# Reading an Antibody Interface Through Substitutions

The surface that this antibody covers is a mixed one: acidic loops with a lysine among them, next to a helix that offers an aromatic side chain. It belongs to a heavy-metal-associated domain-containing protein from Allobacillus, and the sequence used here may be one domain of that protein. Structures and outcomes here are all computed; no binding experiment stands behind any of them.

Target sequence: MKKILLTIDPLTCPGCASEMESMILEKEGIEFGKVFHQLGKVLCRYDEEKIDSDTVEHWIQQIDTKVR

Starting antibody, heavy then light variable domain: VH: EVQLQQSGAELVKPGASVKLSCKASGYTFTKAMMHWVKQRPGRGLEWIGRIYPEYDLIKYNLKFKSKATLTVDKPSSTAYMQLSSLTSEDSAVYYCARRSLSEPVPTFYWGQGTTLTVSS VL: QAVVTQESALTTSPGETVTLTCRSSTGAVATRYRANWVQEKPRHLFTGLIGGTSNRVPGVPARFSGSLIGNKAALTITGAQTEDEAIYFCALDDDGVLVFGGGTKLTVL

Predicted structure:
Amino acid sequence: MKKILLTIDPLTCPGCASEMESMILEKEGIEFGKVFHQLGKVLCRYDEEKIDSDTVEHWIQQIDTKVR
Amino acid sequence: EVQLQQSGAELVKPGASVKLSCKASGYTFTKAMMHWVKQRPGRGLEWIGRIYPEYDLIKYNLKFKSKATLTVDKPSSTAYMQLSSLTSEDSAVYYCARRSLSEPVPTFYWGQGTTLTVSS
Amino acid sequence: QAVVTQESALTTSPGETVTLTCRSSTGAVATRYRANWVQEKPRHLFTGLIGGTSNRVPGVPARFSGSLIGNKAALTITGAQTEDEAIYFCALDDDGVLVFGGGTKLTVL
């Protein structure tokens, strides 16, 4: 398992962080995802045998777009 | 069963381009990464890059970034690699290789290879 | 870019144990890379043996094992057989970037 810390613009919507965390967990190869909405940080732990950091980053960017 | 059927041998002139194909069957095409590998005699294997078909996410070996272009056609479950500005250094056997995302042991299933000959 | 180094050739005999190694120029394999081992037999027949450094692919004979020895990935064949004569490549995976070694030609007398 590897961890990645990604930066997003801070979220102001109270439910968007929780929604984002749920969508992250749906992706195959993700063990957990935590959104620190006030800091604009997303911490993911993923299975590096299945996926890579480019894939995780793409997913986070997609999900960030959807929840805004 | 997983099968990767690569296109037939190519004989091309220097300066041309060629598009090699790899038709996949026996698995969900969008749920595995497709890798491309070059083999020259005495030079071993070189990883060219991979594509994640569901998202069109491509990662290249920097050595091949200006040489190779990876694409997919999802409806036909076919991966493509275009090689541009061909020289004799591009003469090789090229393989597609699938790496599963869903198996407990991610492994490569290899195609049969396509021989490319670049000749004056 | 990392350079991955393997023995160019090894010779063994039927029934012997032989170990092939795989080293990276950029650091210890255990701390950065996942090793994959692939066998090439004549006419470009490629068979995956080991993934994730130590995980045997289903259907691969139990005499093949993957491990770490010091800073290197290792493929061990316990009780080598004549059909194991082949070229063995390691591929080191650094976050989706693969680098192949030059391959080890294994001769079984």

Numbering runs sequentially along each chain as shown. Antibody residues carry the prefix H: or L:, and target residues have none.

In the starting model, the heavy chain's second loop (CDR-H2) covers the helix residues T55, H58 and W59, and also reaches the acidic residues D52 and D54. H:M33 in CDR-H1 packs against I51. CDR-H3 lies over E49 and K50, while the light chain faces E48 and E49 through L:R34 and reaches Y46, D52 and S53 through L:D95.

Each candidate below changes the parent sequence, meaning the best design so far.

## H:L57Y with L:G52R

Problem: H:L57 sits in CDR-H2 and L:G52 in CDR-L2. What happens when the leucine becomes tyrosine and the glycine becomes arginine?

Solution: The pair brings a large predicted loss, and the parent sequence is kept. In the parent, H:L57 packs against T55 and H58, while L:G52 only grazes E49. The model places neither new side chain reliably, so the new contacts can't be read. Nor can the loss be assigned to one substitution.

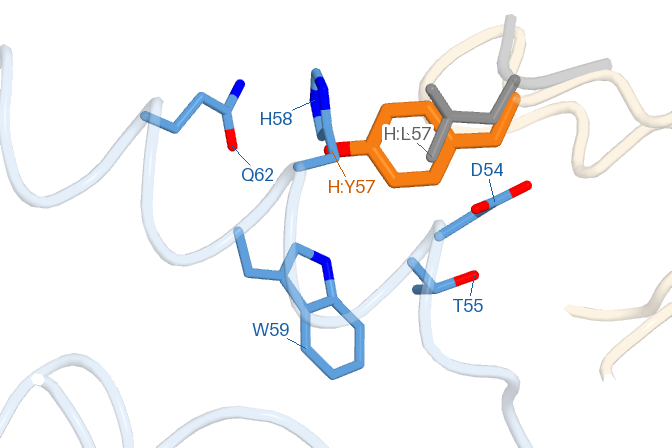
H:L57Y laid onto the parent's pose, near target residues D54, T55, H58, W59 and Q62; the old side chain is gray, the new one orange and the target's residues blue. The close-ups each come from a single predicted structure, whose polar contacts are dashed; the discussion ignores those that don't recur across predictions.

## H:R50D

Problem: H:R50, in CDR-H2, is positively charged. What if an acid takes its place?

Solution: The predicted effect is negative, and the arginine stays. H:R50 forms a salt bridge with D52. Aspartate cannot do so, and its placement is uncertain. A likely reason is charge: an acid here would face an acidic part of the target.

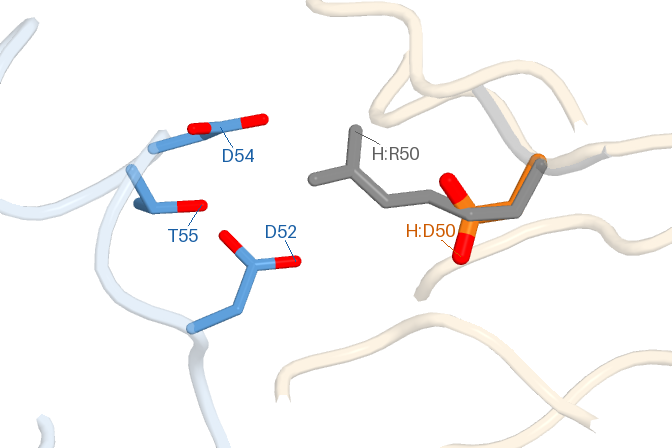
H:R50D laid onto the parent's pose, near target residues D52, D54 and T55.

## H:L57Y with H:E103D

Problem: Tyrosine at H:57 now comes with a shorter acid at H:103, in CDR-H3. How does this pair fare?

Solution: Again there is a large predicted loss, and the parent sequence carries on unchanged. H:L57 has its packing on T55 and H58 to lose; H:E103 merely brushes K50. Neither replacement settles into a dependable position, and the pair alone can't say which one matters.

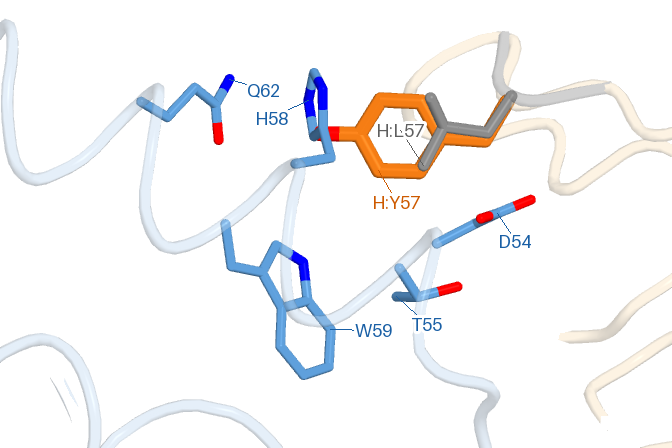
H:L57Y laid onto the parent's pose, near target residues D54, T55, H58, W59 and Q62.

## H:L57Y

Problem: What does the tyrosine at H:57 do by itself?

Solution: Alone, it is enough for a large predicted loss, so leucine remains. The parent's packing on T55 and H58 has no trustworthy replacement in the model. Perhaps the compact, greasy leucine suits this spot better than a larger ring bearing a polar hydroxyl.

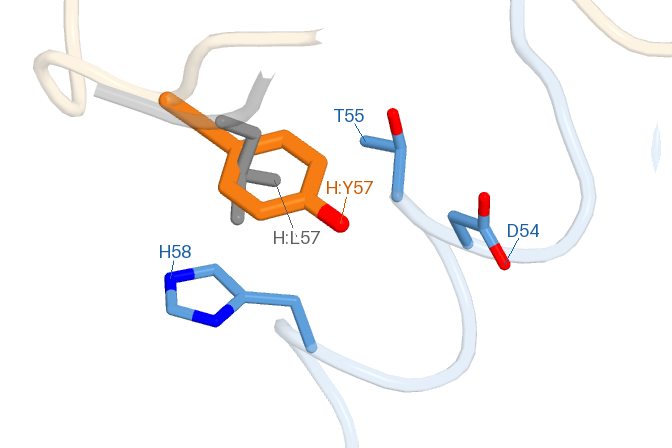
H:L57Y near target residues D54, T55 and H58.

## H:E103D

Problem: And the other half of that earlier pair, glutamate to aspartate at H:103, on its own?

Solution: No real change is predicted, and the glutamate is retained. Both side chains only skim K50. The substitution keeps the negative charge and shortens the side chain, which probably matters little where there is so little contact.

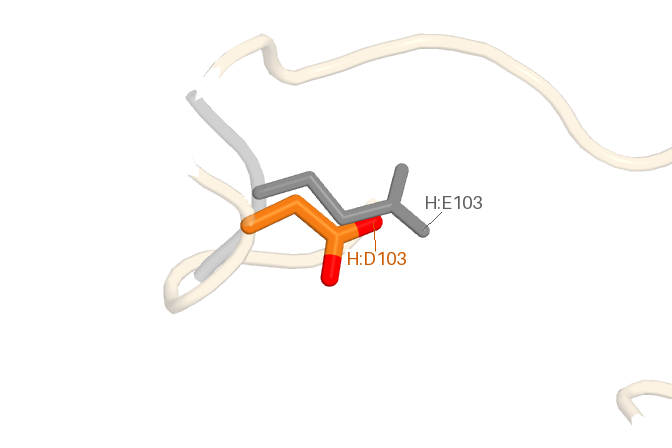
H:E103D, with no target residue close enough to be drawn.

## H:L101Y

Problem: H:L101 is a greasy residue in CDR-H3. Can a tyrosine stand in for it?

Solution: The predicted effect is strongly negative, and the parent sequence holds. H:L101 packs on K50, whose side chain has a long hydrocarbon stretch. The tyrosine's own contacts are too uncertain to interpret. Its extra bulk may be poorly tolerated, though the contacts can't confirm that.

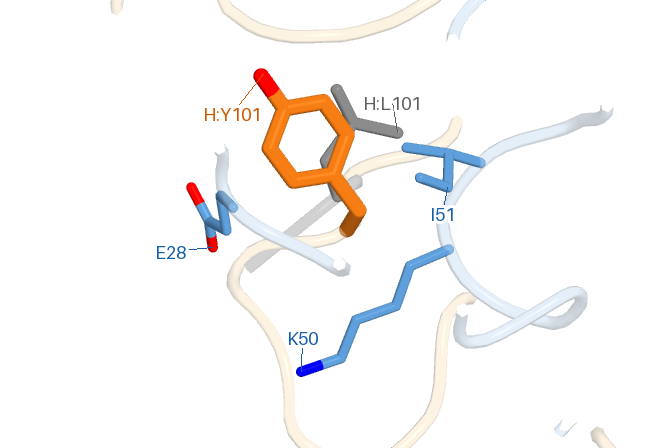
H:L101Y near target residues E28, K50 and I51.

## H:Y55F with L:G96S

Problem: At H:55, in CDR-H2, phenylalanine keeps the ring but drops the hydroxyl. At L:96, in CDR-L3, serine replaces glycine. What do the two do together?

Solution: A large loss is predicted, and neither substitution is carried forward. H:Y55 packs on H58, W59 and Q62 and hydrogen-bonds to W59; L:G96 hardly meets D52. Phenylalanine's side chain can't make that hydrogen bond, which may contribute. Still, both new residues are poorly placed, and the effects remain tangled.

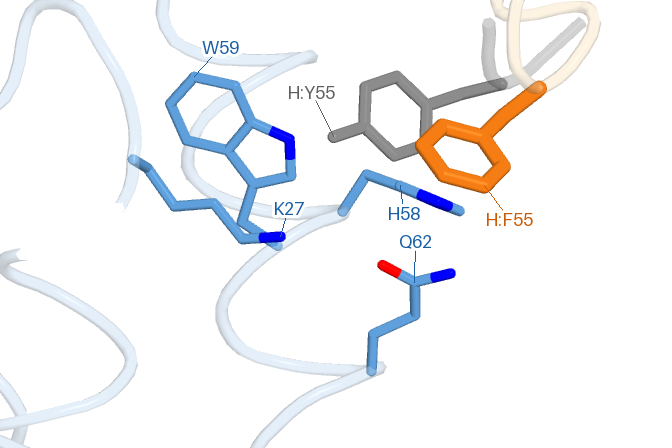
H:Y55F laid onto the parent's pose, near target residues K27, H58, W59 and Q62.

## H:Y55R with H:L57Y

Problem: Two CDR-H2 positions change at once: arginine enters at H:55 and tyrosine at H:57. Does the loop tolerate it?

Solution: The prediction is a large loss, and the parent sequence survives. At stake are the tyrosine's contacts with H58, W59 and Q62 and the leucine's with T55 and H58. The model gives no reliable picture of what replaces them. H:L57Y is costly alone, so this pair doesn't reveal what the arginine adds.

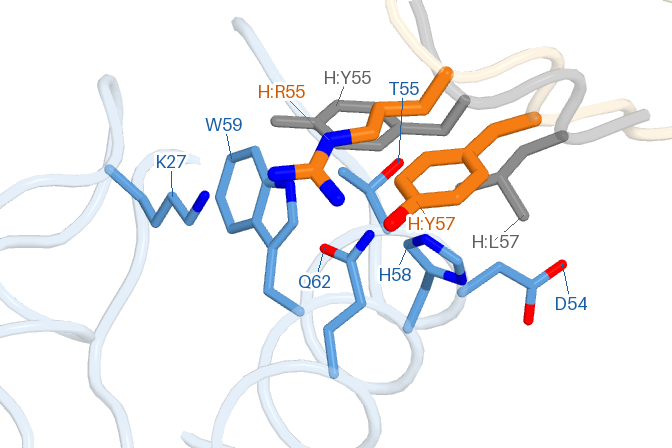
H:Y55R and H:L57Y laid onto the parent's pose, near target residues K27, D54, T55, H58, W59 and Q62.

## H:E54Q with H:D56G

Problem: These CDR-H2 neighbors both lose a negative charge, one to glutamine and one to glycine. Does the interface notice?

Solution: Predicted binding is about level with the parent sequence, which is kept. None of the four side chains, old or new, holds a lasting contact with the target. That probably explains the flat result, even though two charges disappear.

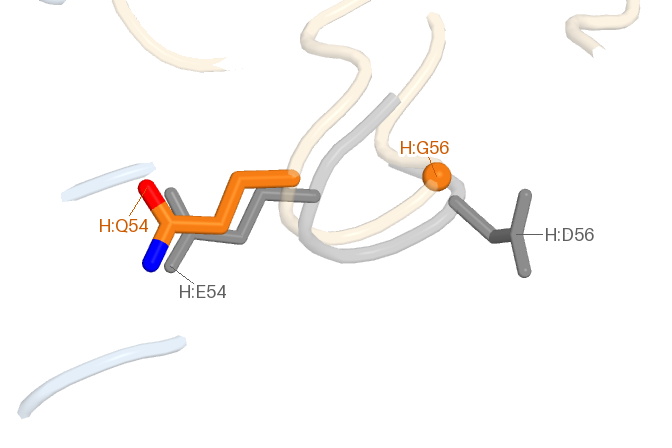
H:E54Q and H:D56G, with no target residue close enough to be drawn.

## H:R50M

Problem: Methionine at H:50 is uncharged, neither attracting nor repelling an acid as a charged residue would. Is that enough?

Solution: No: a large loss is predicted, and arginine stays again. Methionine can't form the salt bridge to D52, and its pose is unclear. The missing positive charge is a plausible cause. It doesn't explain why methionine fares worse than aspartate did.

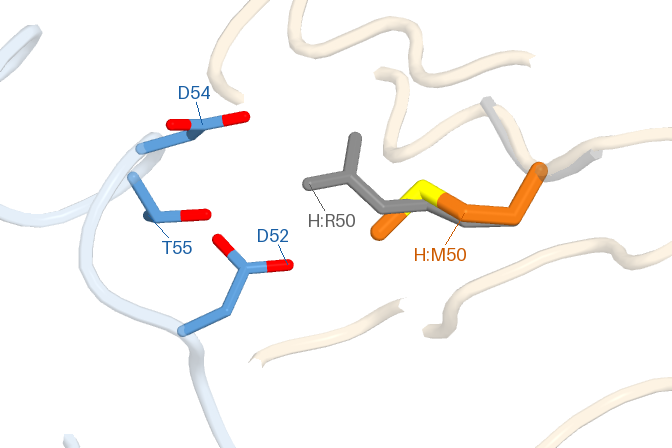
H:R50M laid onto the parent's pose, near target residues D52, D54 and T55.

## H:Y55R

Problem: With H:L57 left alone, what does arginine do at H:55?

Solution: The predicted effect is negative, though not among the largest, and tyrosine is retained. The parent's ring packs on H58, W59 and Q62, with a hydrogen bond to W59. Arginine's position is not resolved with confidence. Losing an aromatic partner for W59 is a reasonable suspect.

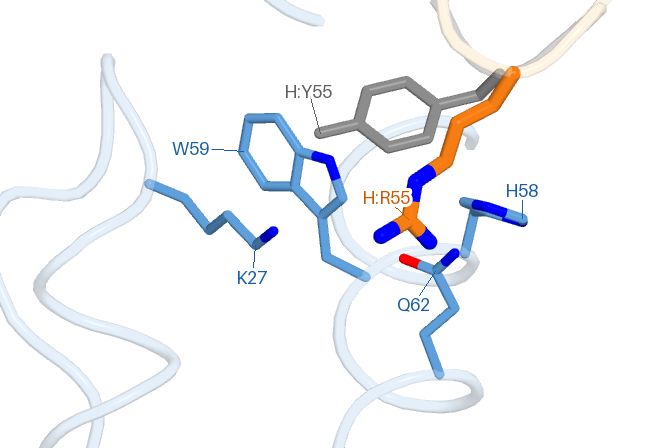
H:Y55R laid onto the parent's pose, near target residues K27, H58, W59 and Q62.

## H:Y55F with H:P106K

Problem: Phenylalanine returns at H:55, this time with lysine replacing proline at H:106 in CDR-H3. Could a positive charge near the acidic loop help?

Solution: The computed answer is a large loss, and the parent sequence stands. H:P106 packs on E49, and H:Y55 has its contacts with H58, W59 and Q62. Neither new side chain is placed convincingly. The result can't be pinned on the lysine or the phenylalanine.

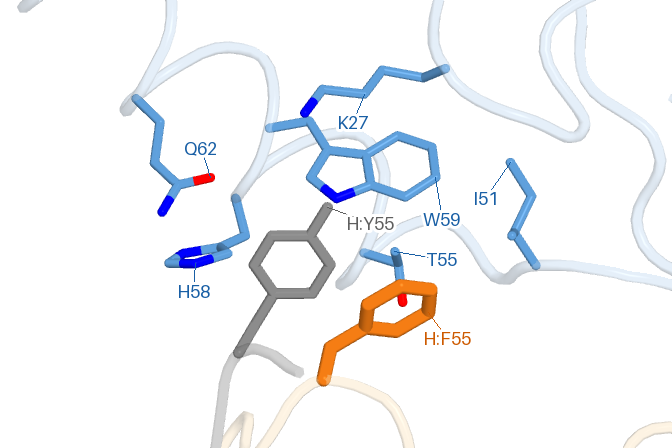
H:Y55F near target residues K27, I51, T55, H58, W59 and Q62.

## L:D93I

Problem: L:D93 is an acid in CDR-L3. What if it becomes a greasy isoleucine?

Solution: A gain is predicted, and L:D93I joins the parent sequence. The aspartate has no stable contact; the isoleucine just reaches E48 and E49. Elsewhere, salt bridges from H:K59 to D52 and from L:R34 to E49 drop out, while H:K59 now packs on D52. Removing a negative charge near two glutamates may ease repulsion.

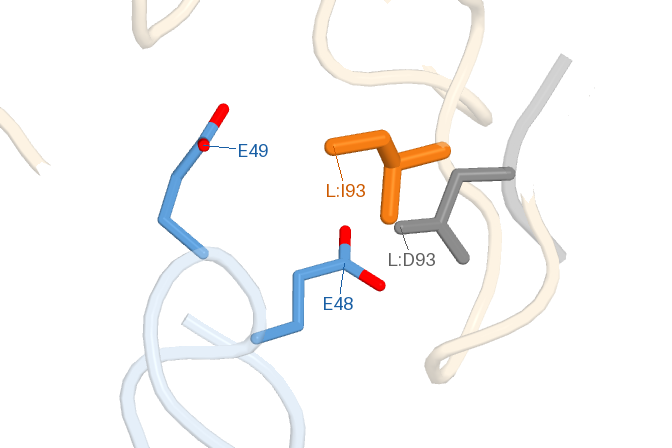
L:D93I near target residues E48 and E49.

## H:S102T with L:G52R

Problem: Threonine replaces serine at H:102 in CDR-H3, and arginine returns at L:52, now without H:L57Y. How does this pair do?

Solution: The predicted effect is positive, and both substitutions are carried forward. At H:102, old and new residues alike lightly touch E28 and K50. At L:52, the backbone hydrogen bond to E49 persists, and arginine adds a salt bridge with D47 and packing on E49, despite sitting near the like-charged K50. The new salt bridge is a plausible source of the gain, but the pair was not separated.

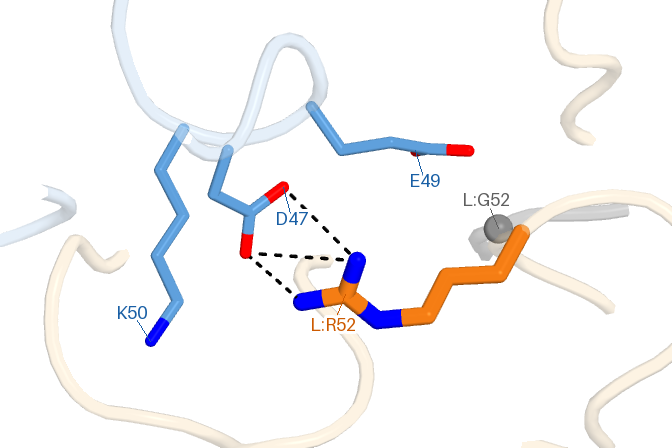
L:G52R near target residues D47, E49 and K50.

## H:R50Y

Problem: Tyrosine at H:50 is uncharged but can both pack and hydrogen-bond. Can it replace the arginine?

Solution: A large loss is predicted, and the parent sequence is unchanged. The tyrosine does hydrogen-bond to D52 and pack on it, but the arginine's salt bridge is gone. H:K59 trades its salt bridge with D54 for one with D52, H:R99 loses its salt bridge with E49, and H:P106 no longer packs there. Losing positive charge opposite these acids may outweigh the new contacts.

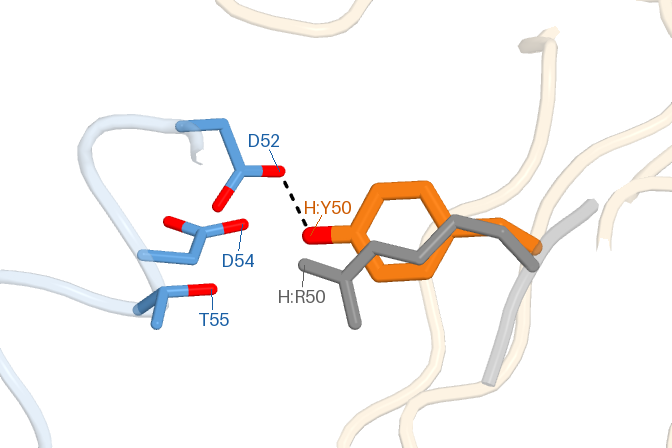
H:R50Y near target residues D52, D54 and T55.

## The final design

The best design overall carries L:D93I, H:S102T and L:G52R. Its predicted improvement over the starting antibody is large, while confidence in the modelled interface is moderate.

Final design, heavy then light variable domain: VH: EVQLQQSGAELVKPGASVKLSCKASGYTFTKAMMHWVKQRPGRGLEWIGRIYPEYDLIKYNLKFKSKATLTVDKPSSTAYMQLSSLTSEDSAVYYCARRSLTEPVPTFYWGQGTTLTVSS VL: QAVVTQESALTTSPGETVTLTCRSSTGAVATRYRANWVQEKPRHLFTGLIGRTSNRVPGVPARFSGSLIGNKAALTITGAQTEDEAIYFCALIDDGVLVFGGGTKLTVL

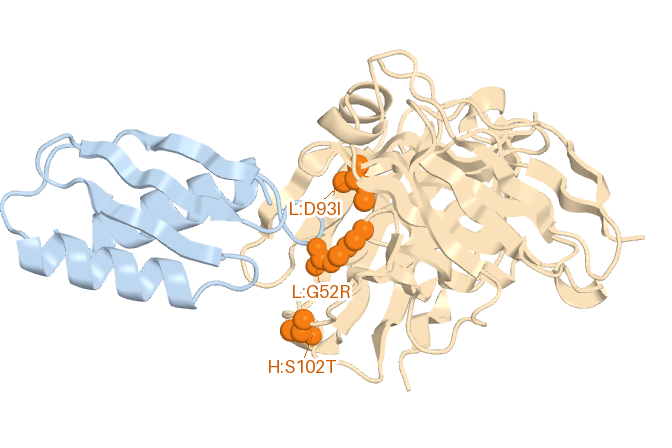
The whole final complex, with the target pale blue, the binder pale orange and the side chains that differ from the start shown as orange spheres.

## What this target wants from a binder

The predictions favor positive charge opposite the acidic loops. H:R50 is the clearest case: aspartate, methionine and tyrosine all lose there, even though tyrosine keeps contact with D52. In the final model, H:K59, H:R99, L:R34 and L:R52 also form salt bridges with target acids. The support for L:R52 is less certain, since it was tried only in pairs, once with a loss beside H:L57Y and once with a gain beside H:S102T.

Against the helix, the predictions favor a compact greasy residue at H:57 and a tyrosine at H:55. Arginine loses at H:55 by itself; phenylalanine was tested only alongside other changes, so the hydroxyl's value remains open. Leucine is also preferred at H:101, beside K50, where tyrosine fares badly.

What to avoid, by these predictions, is a negative charge facing the acidic loops without a useful contact of its own, as the gain from L:D93I suggests. An acid elsewhere can still be useful: in the final model L:D94 forms a salt bridge with K2, and L:D95 hydrogen-bonds to Y46 and S53. Positions with little or no contact, such as H:103 and the pair H:54 and H:56, appear tolerant of the changes tried, but offer little leverage for improvement.